The target was a DUF3846 domain-containing protein.

Target sequence: MSTTCTALVIPARLGDALKTVALEATTNTLQQLVGGHLESVSRGDWHVYLNAEGHLMNLPANIRAAQLIREAGLDLSDAARGTAVFLGRTERGGEADVPEHLLRRAAEMFGSPLAA

Starting nanobody binder, numbered sequentially along the chain: QVQLVESGGGLVQAGGSLRLSCAVSGRTSSIGLMGWFRQAPGKEREFVAGIFWNVPASYVADSAKGRFTISRDNAKNSVYLQMDSLKPEDTALYYCAASRFSNIALIDDEGAYGYWGQGTQVTVSS

A model of the two together, with the target as the first chain:
């Protein structure tokens, strides 16, 4: 049995829009999205997956992801590289939908329209 | 080469549902992303929904989120668009498209899609 979660995906390039993605949070799916082996950082009711080899692969810094993570007290400005995938986390460490508070904060920080 | 054939369009009343199908043939091993796009008369073609060919991850445009669901059936080499709660503004020619790229940043980028079907008409009346 598989469970579909809603993830917040933040691409590294500033011109690429944030996306809410429906996915089954398997290792294979998450690795496809970040483009390599996973590392994760957890905070409260959410966590973020990143490419574990971001420096080795010379992936671009993900300024928006780093800023959102900093809201939770972590400075990952150098380590957050490439596509970032945010998901919710249950008390037992399982995968869940990204929390609404994180979506709202991301929209506040990065959701300005590109036109006009 | 990849060939795409859409079906399932038609006339439906507002609030109704339709399921579009896209039959995929040819060199399916080269496909990374599949997408649905639509073009209403006098408007530019716009992204509706996309799905990874090889992993269970998908994305739906804001205008359709919560109403439309994209899915795939690997055994039938087919992609589907389930459209619920249809509105008159959903009236358009709907295209199935395939991309060789497997990058989430490109899922809604029309320019990343190299193979296109001929489209199926969806008309939603009030």
């Amino acid at each position: 049995m598989s469970t579909t979660c809603t993830a917040l995906v933040i691409p590294a390039r500033l011109g690429d829009a944030l996306k809410t993605v429906a996915l089954e949070a398997t290792t294979n799916t998450l690795q496809q999205l970040v483009g390599g082996h996973l590392e994760s950082v957890s905070r409260g009711d959410w966590h973020v997956y990143l490419n574990a080899e971001g420096h080795l692969m010379n992936l671009p810094a993900n300024i928006r992801a780093a800023q959102l993570i900093r809201e939770a007290g972590l400075d990952l400005s150098d380590a957050a590289r490439g596509t970032a995938v945010f998901l919710g986390r249950t008390e037992r460490g399982g995968e869940a939908d990204v929390p609404e508070h994180l979506l709202r904060r991301a929209a506040e920080m990065f959701g300005s329209p590109l036109a006009a | 080469q990849v060939q795409l054939v859409e079906s399932g369009g038609g006339l439906v009343q507002a609030g109704g549902s339709l399921r579009l199908s896209c039959a995929v043939s040819g060199r399916t091993s080269s496909i990374g992303l599949m997408g649905w796009f639509r073009q209403a008369p006098g408007k530019e073609r716009e992204f509706v929904a996309g799905i990874f060919w090889n992993v269970p991850a998908s994305y739906v445009a804001d205008s359709a989120k919560g109403r439309f669901t994209i899915s795939r059936d690997n055994a039938k080499n087919s992609v589907y668009l389930q459209m619920d709660s249809l509105k008159p503004e959903d009236t358009a020619l709907y295209y199935c498209a395939a991309s060789r790229f497997s990058n989430i940043a490109l899922i809604d980028d029309e320019g990343a899609y190299g193979y296109w079907g001929q489209g199926t008409q969806v008309t939603v009346s009030s």

All structures and binding outcomes described here were computed rather than measured.

## Step 1: P56I

The P56I variant probably bound more strongly than the starting design. In the binder's CDR2, both proline and isoleucine packed against target loop residue E24 and shared a backbone hydrogen bond with it. The unchanged contacts did not explain the gain, although isoleucine may have offered a better-fitting nonpolar surface. P56I was carried forward.

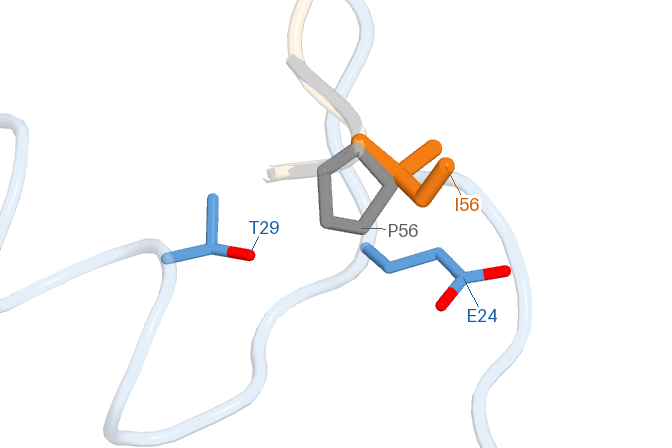
P56I beside target E24 and T29, with the old side chain gray, the new one orange and target residues blue. Only one of the repeated predictions is pictured each time, with dashes for its possible hydrogen bonds; the text goes by what most predictions agree on, which may be fewer bonds.

## Step 2: S58Y

S58Y yielded a binder predicted to grip the target more firmly than the best design so far. Serine in CDR2 had formed a backbone hydrogen bond with A22, on a target strand. Tyrosine kept that bond and also packed against A22. Covering this small nonpolar residue with a ring apparently outweighed the loss of packing between binder I104 and target K19. S58Y was retained.

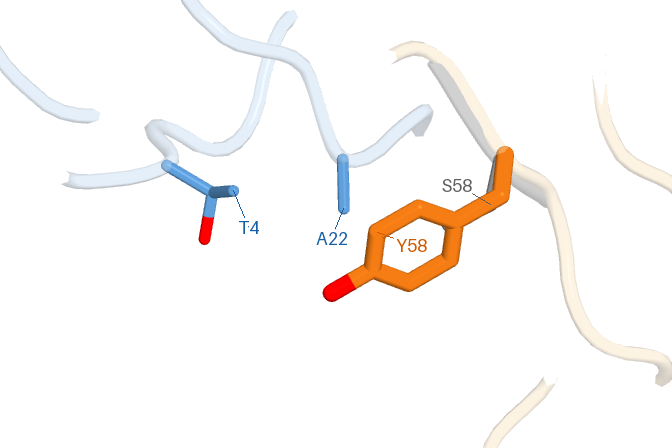
S58Y with target T4 and A22.

## Step 3: D108W

The D108W mutant was expected to bind far less avidly than the best design so far. Aspartate in CDR3 had formed a salt bridge with target K19, whereas the variant could not be placed reliably on the target. Tryptophan is bulky and uncharged, so lost charge pairing, crowding or both may have been responsible. D108 stayed.

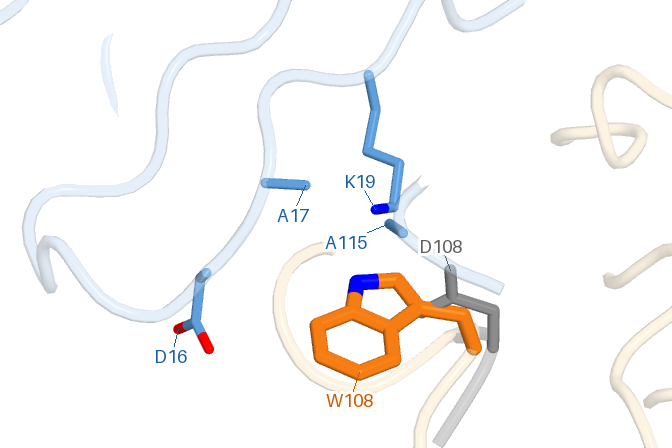
D108W with target D16, A17, K19 and A115.

## Step 4: F52S and S102Q

The variant carrying F52S and S102Q probably bound much less strongly. In CDR2, F52 had packed against Q32 on a target helix, and serine made a hydrogen bond there instead. CDR3 position 102 only grazed Q32 before and after. Binder A105 gained a backbone hydrogen bond to target K19, but binder I104 lost its packing on target V9. The new polar contacts may have been poor compensation for lost packing, although the replacements could not be judged separately. Neither was kept.

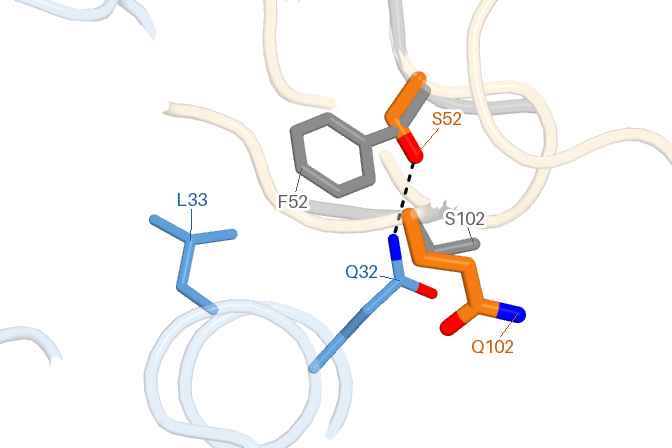
F52S and S102Q with target Q32 and L33.

## Step 5: F52H and I104M

Together, F52H and I104M yielded a binder with a far weaker predicted grip. Histidine, smaller and more polar than phenylalanine, hardly reached target Q32. In CDR3, I104 had packed on target strand residues V9 and V21, while methionine lay against V21 and helix residue L33. The bond from binder A105 to target K19 reappeared. Either replacement could have loosened the fit, and both were discarded.

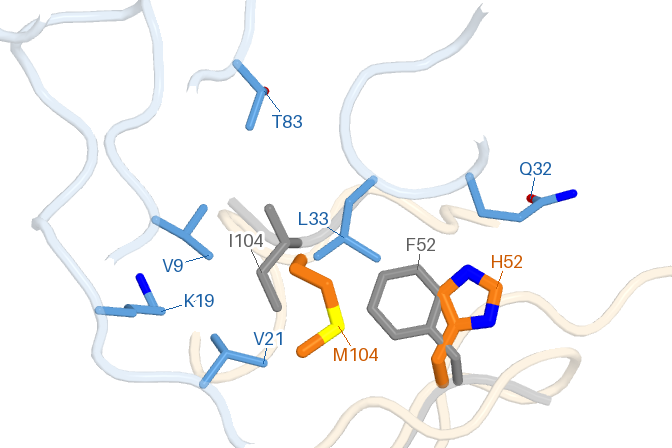
F52H and I104M with target V9, K19, V21, Q32, L33 and T83.

## Step 6: I56G and Y58K

The mutant combining I56G and Y58K was expected to bind far less avidly than the best design so far. I56 and Y58 had provided packing and backbone hydrogen bonds to target E24 and A22, respectively. No dependable binding arrangement emerged for the variant. Glycine removed one side chain and lysine exchanged a ring for a flexible, charged chain, so either could have unsettled this stretch of CDR2. The pair was dropped.

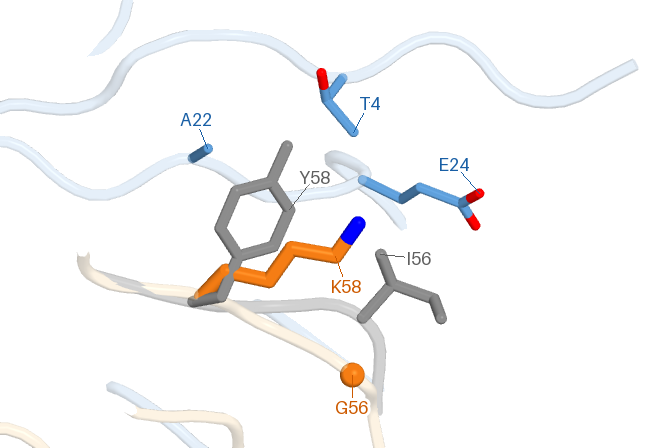
I56G and Y58K laid onto the earlier design's pose, with target T4, A22 and E24.

## Step 7: L33V and Y58K

With L33V and Y58K, the binder probably bound much less strongly. The binder's own position 33, in CDR1, made no consistent target contact as leucine or valine. K58 kept both the backbone bond and the packing with target A22, so the contacts did not account for the decline. Lysine may have been a poorer cover for A22, or valine may have altered support for the binding loops. Both were set aside.

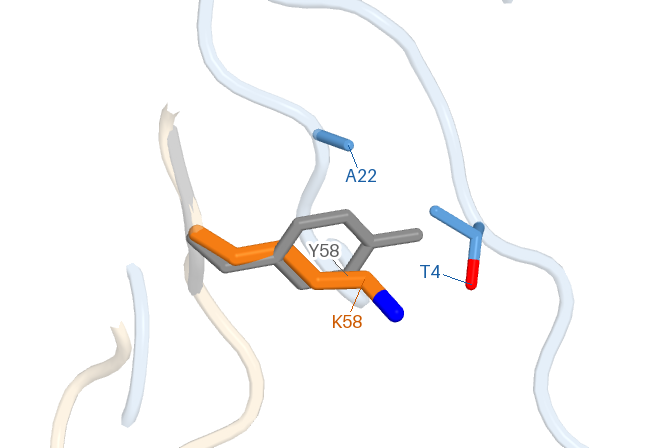
Y58K with target T4 and A22.

## Step 8: Y58W and Y59F

Y58W with Y59F yielded a binder predicted to grip more firmly than the best design so far. Tryptophan preserved both interactions with target A22 and extended its packing to target loop residue T4. Next to it in CDR2, phenylalanine packed on target strand residues K19 and T20 as tyrosine had, suggesting that the hydroxyl was dispensable. The broader ring at 58 offered a plausible explanation, but neither replacement was tested alone. Both were carried forward.

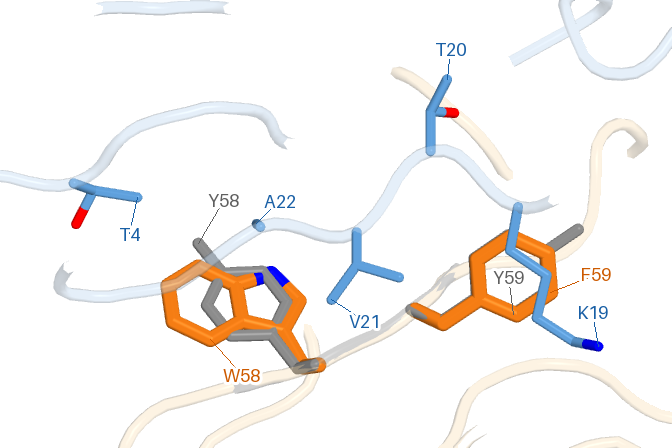
Y58W and Y59F with target T4, K19, T20, V21 and A22.

## Step 9: A57N

The A57N mutant was expected to bind far less avidly than the best design so far. Alanine in CDR2 had lightly touched target V21, A22, L23 and T29, and with asparagine the position of the binder became uncertain. Light contact evidently need not mean spare room: a larger, polar side chain may have crowded this mostly nonpolar spot between strand and helix. A57 remained.

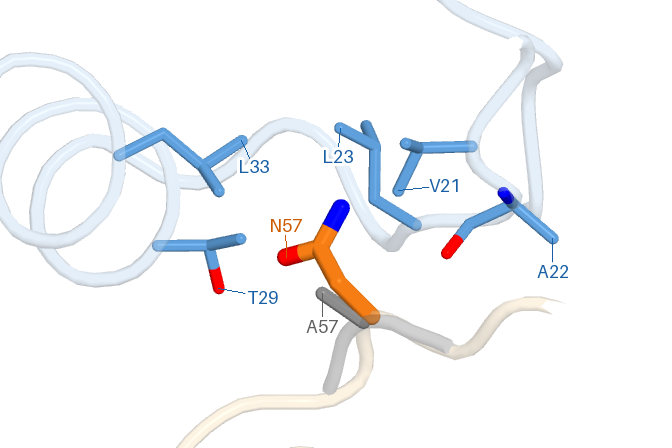
A57N laid onto the earlier design's pose, with target V21, A22, L23, T29 and L33.

## Step 10: S102A

The S102A variant probably bound about as strongly as the best design so far. In that design, S102 now hydrogen-bonded to target Q32 through both backbone and side chain, whereas alanine only brushed it. These bonds seemed to add little, perhaps because water could satisfy the same polar groups. With no clear gain, serine was kept.

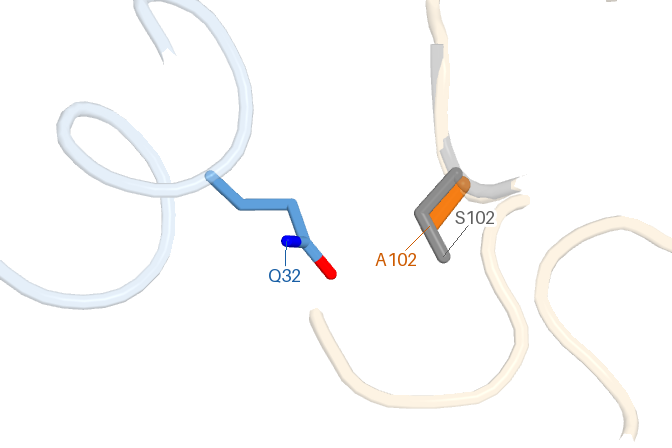
S102A with target Q32.

## Step 11: F52A and A105V

F52A with A105V yielded a binder with a much weaker predicted grip. F52 had packed on target Q32 and L33, but alanine kept only a faint contact with Q32. In CDR3, valine preserved the packing of A105 on target loop residues P11 and D16 and added a backbone hydrogen bond to K19. Binder I104 again lost target V9. The resemblance to step 4 pointed toward the missing ring without excluding an effect of valine. Neither replacement was adopted.

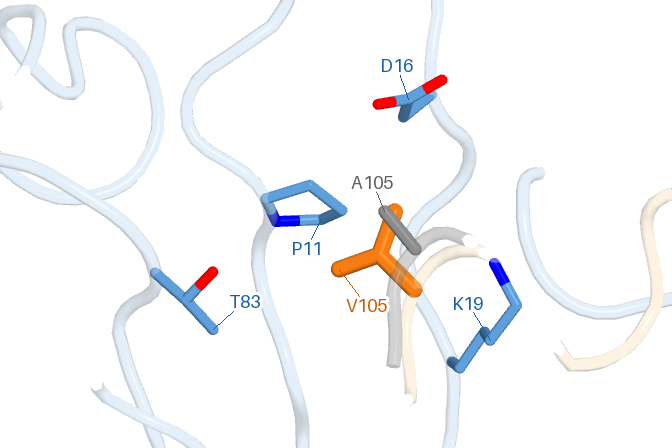
A105V with target P11, D16, K19 and T83.

## Step 12: V55L and I104S

The mutant bearing V55L and I104S was expected to bind far less avidly. V55, in CDR2, had rested on target helix residues N28, T29 and Q32, while I104 had covered target V9, V21 and L33. The variant had no reliably modelled placement. Serine would be too small and polar to cover that hydrophobic patch, and leucine might have fitted the helix poorly. Their effects could not be separated, and both were discarded.

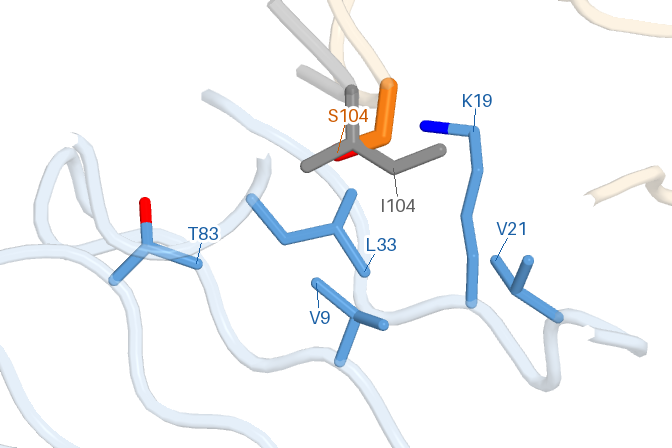
I104S with target V9, K19, V21, L33 and T83.

## Step 13: F59N and A105G

The variant with F59N and A105G probably bound much less strongly. Asparagine traded the ring's packing on target K19 and T20 for a hydrogen bond to the T20 backbone. Glycine, lacking alanine's methyl group, gave up packing on target P11 and D16 and merely skirted them and K19. Both replacements removed nonpolar surface, which the new bond apparently could not offset. Neither was retained.

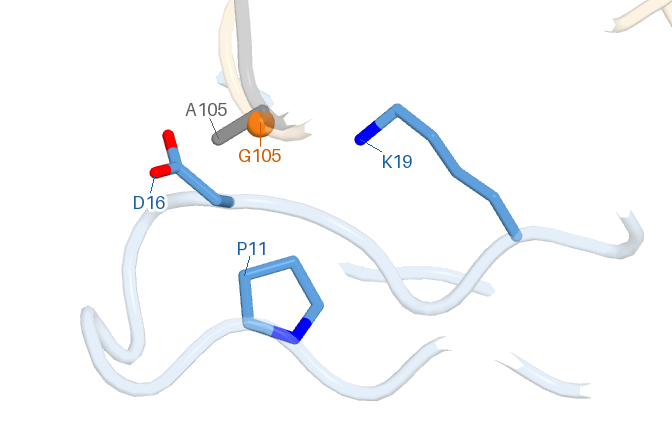
A105G with target P11, D16 and K19.

## Step 14: F52P

F52P yielded a binder predicted to grip far less firmly than the best design so far. Proline lost the packing on target Q32 and L33, scarcely touching Q32, and binder I104 lost target V9 and V21. This suggested that F52 also helped seat CDR3, although proline could have distorted the backbone. The bond from binder A105 to target K19 appeared, as in every variant lacking F52, and so seemed to mark a shifted fit. F52 stayed.

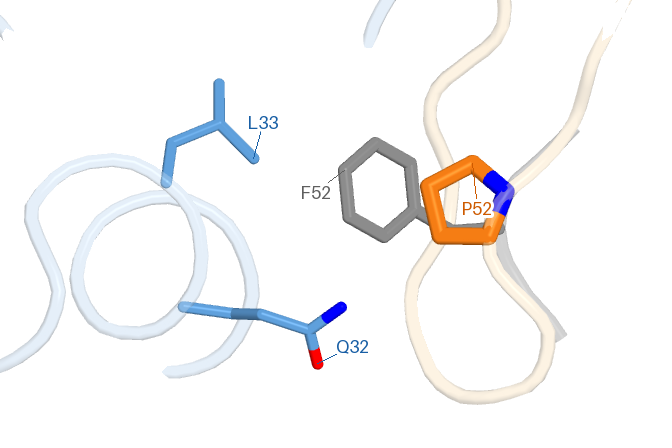
F52P with target Q32 and L33.

## Step 15: F59E

The F59E mutant was expected to bind far less avidly than the best design so far. Glutamate still packed against target K19 but lost T20, and it formed no salt bridge despite the neighboring positive charge. The site appeared to prefer a flat ring lying across the carbon-rich parts of both residues. F59 was kept.

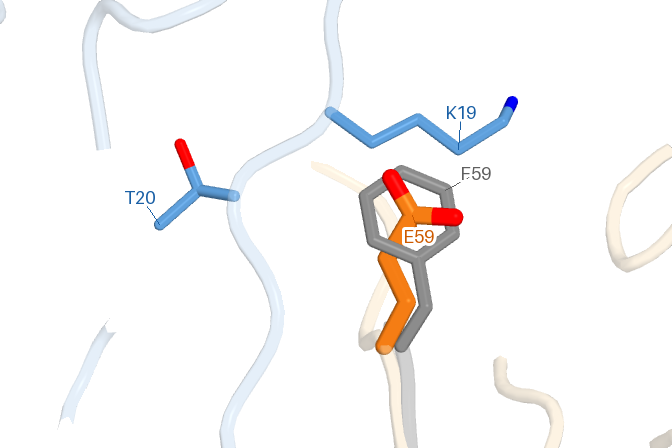
F59E with target K19 and T20.

## Step 16: I56G

On its own, the I56G variant probably bound much less strongly. Glycine kept the backbone hydrogen bond with target E24 and gained one to T29, but the packing on E24 disappeared. Lost side-chain contact and a more flexible backbone were likely causes, and may also have contributed in step 6. I56 was retained.

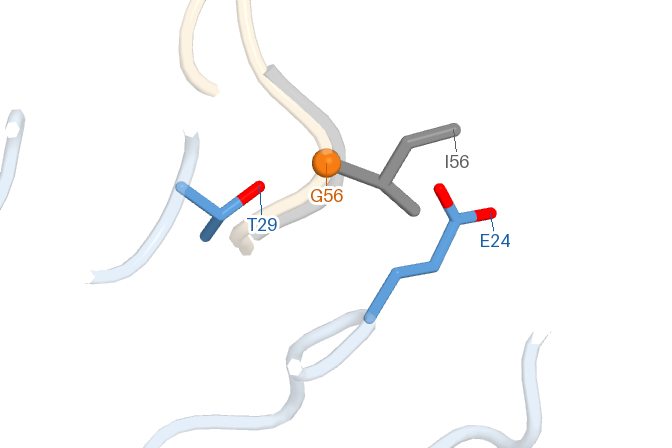
I56G with target E24 and T29.

## Step 17: V55L

V55L alone yielded a binder predicted to grip less firmly than the best design so far. Leucine packed only on target Q32, losing valine's contacts with N28 and T29. Binder F52 also lost Q32, although binder D108 gained packing on target K19. The longer side chain seemed to fit the helix less snugly. The decline was smaller than in step 12, suggesting that I104S had added to that loss. V55 remained.

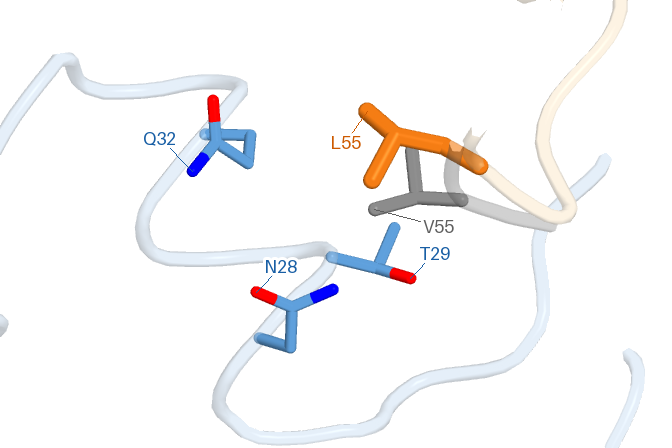
V55L with target N28, T29 and Q32.

## What the target favored

The best design overall came from step 8 and differed from the start by P56I, S58W and Y59F. It had a confidently modelled interface and was predicted to bind far more strongly than the starting nanobody.

Final sequence: QVQLVESGGGLVQAGGSLRLSCAVSGRTSSIGLMGWFRQAPGKEREFVAGIFWNVIAWFVADSAKGRFTISRDNAKNSVYLQMDSLKPEDTALYYCAASRFSNIALIDDEGAYGYWGQGTQVTVSS

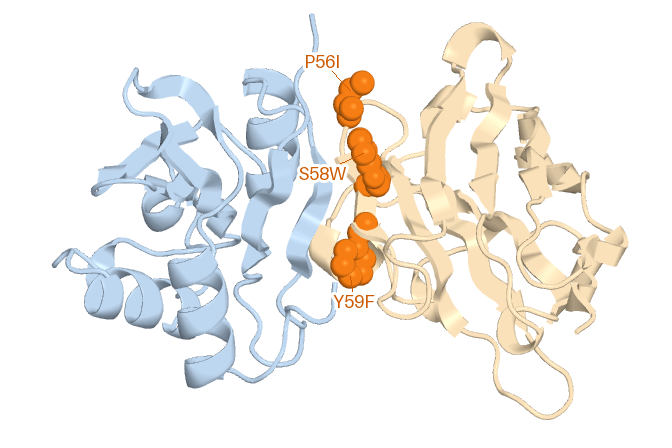
The final complex, with the target pale blue, the binder pale orange and side chains that differ from the start as orange spheres.

Along the target strand and adjoining loop, the predictions favored backbone hydrogen bonds supported by side-chain packing in CDR2: isoleucine at binder position 56 against E24, a large aromatic at 58 over A22 and T4, and an aromatic at 59 across K19 and T20. Against the target helix, they favored phenylalanine at 52 and compact valine at 55, with small alanine at 57 between helix and strand.

In CDR3, the preferred design kept I104 on the hydrophobic target patch of V9, V21 and L33, and A105 against P11 and D16, although these positions were changed only alongside others. Target K19 was met by binder I107 and the negative charge of D108. Framework residue K65, never varied, hydrogen-bonded to target T20. Binder position 102 tolerated serine or alanine.

The predictions argued against removing the rings at 52 and 59, placing glycine at 56, enlarging 55 or 57, and replacing the charge at 108 with a bulky neutral group. Variants that gained a hydrogen bond while surrendering packing consistently had weaker predicted binding.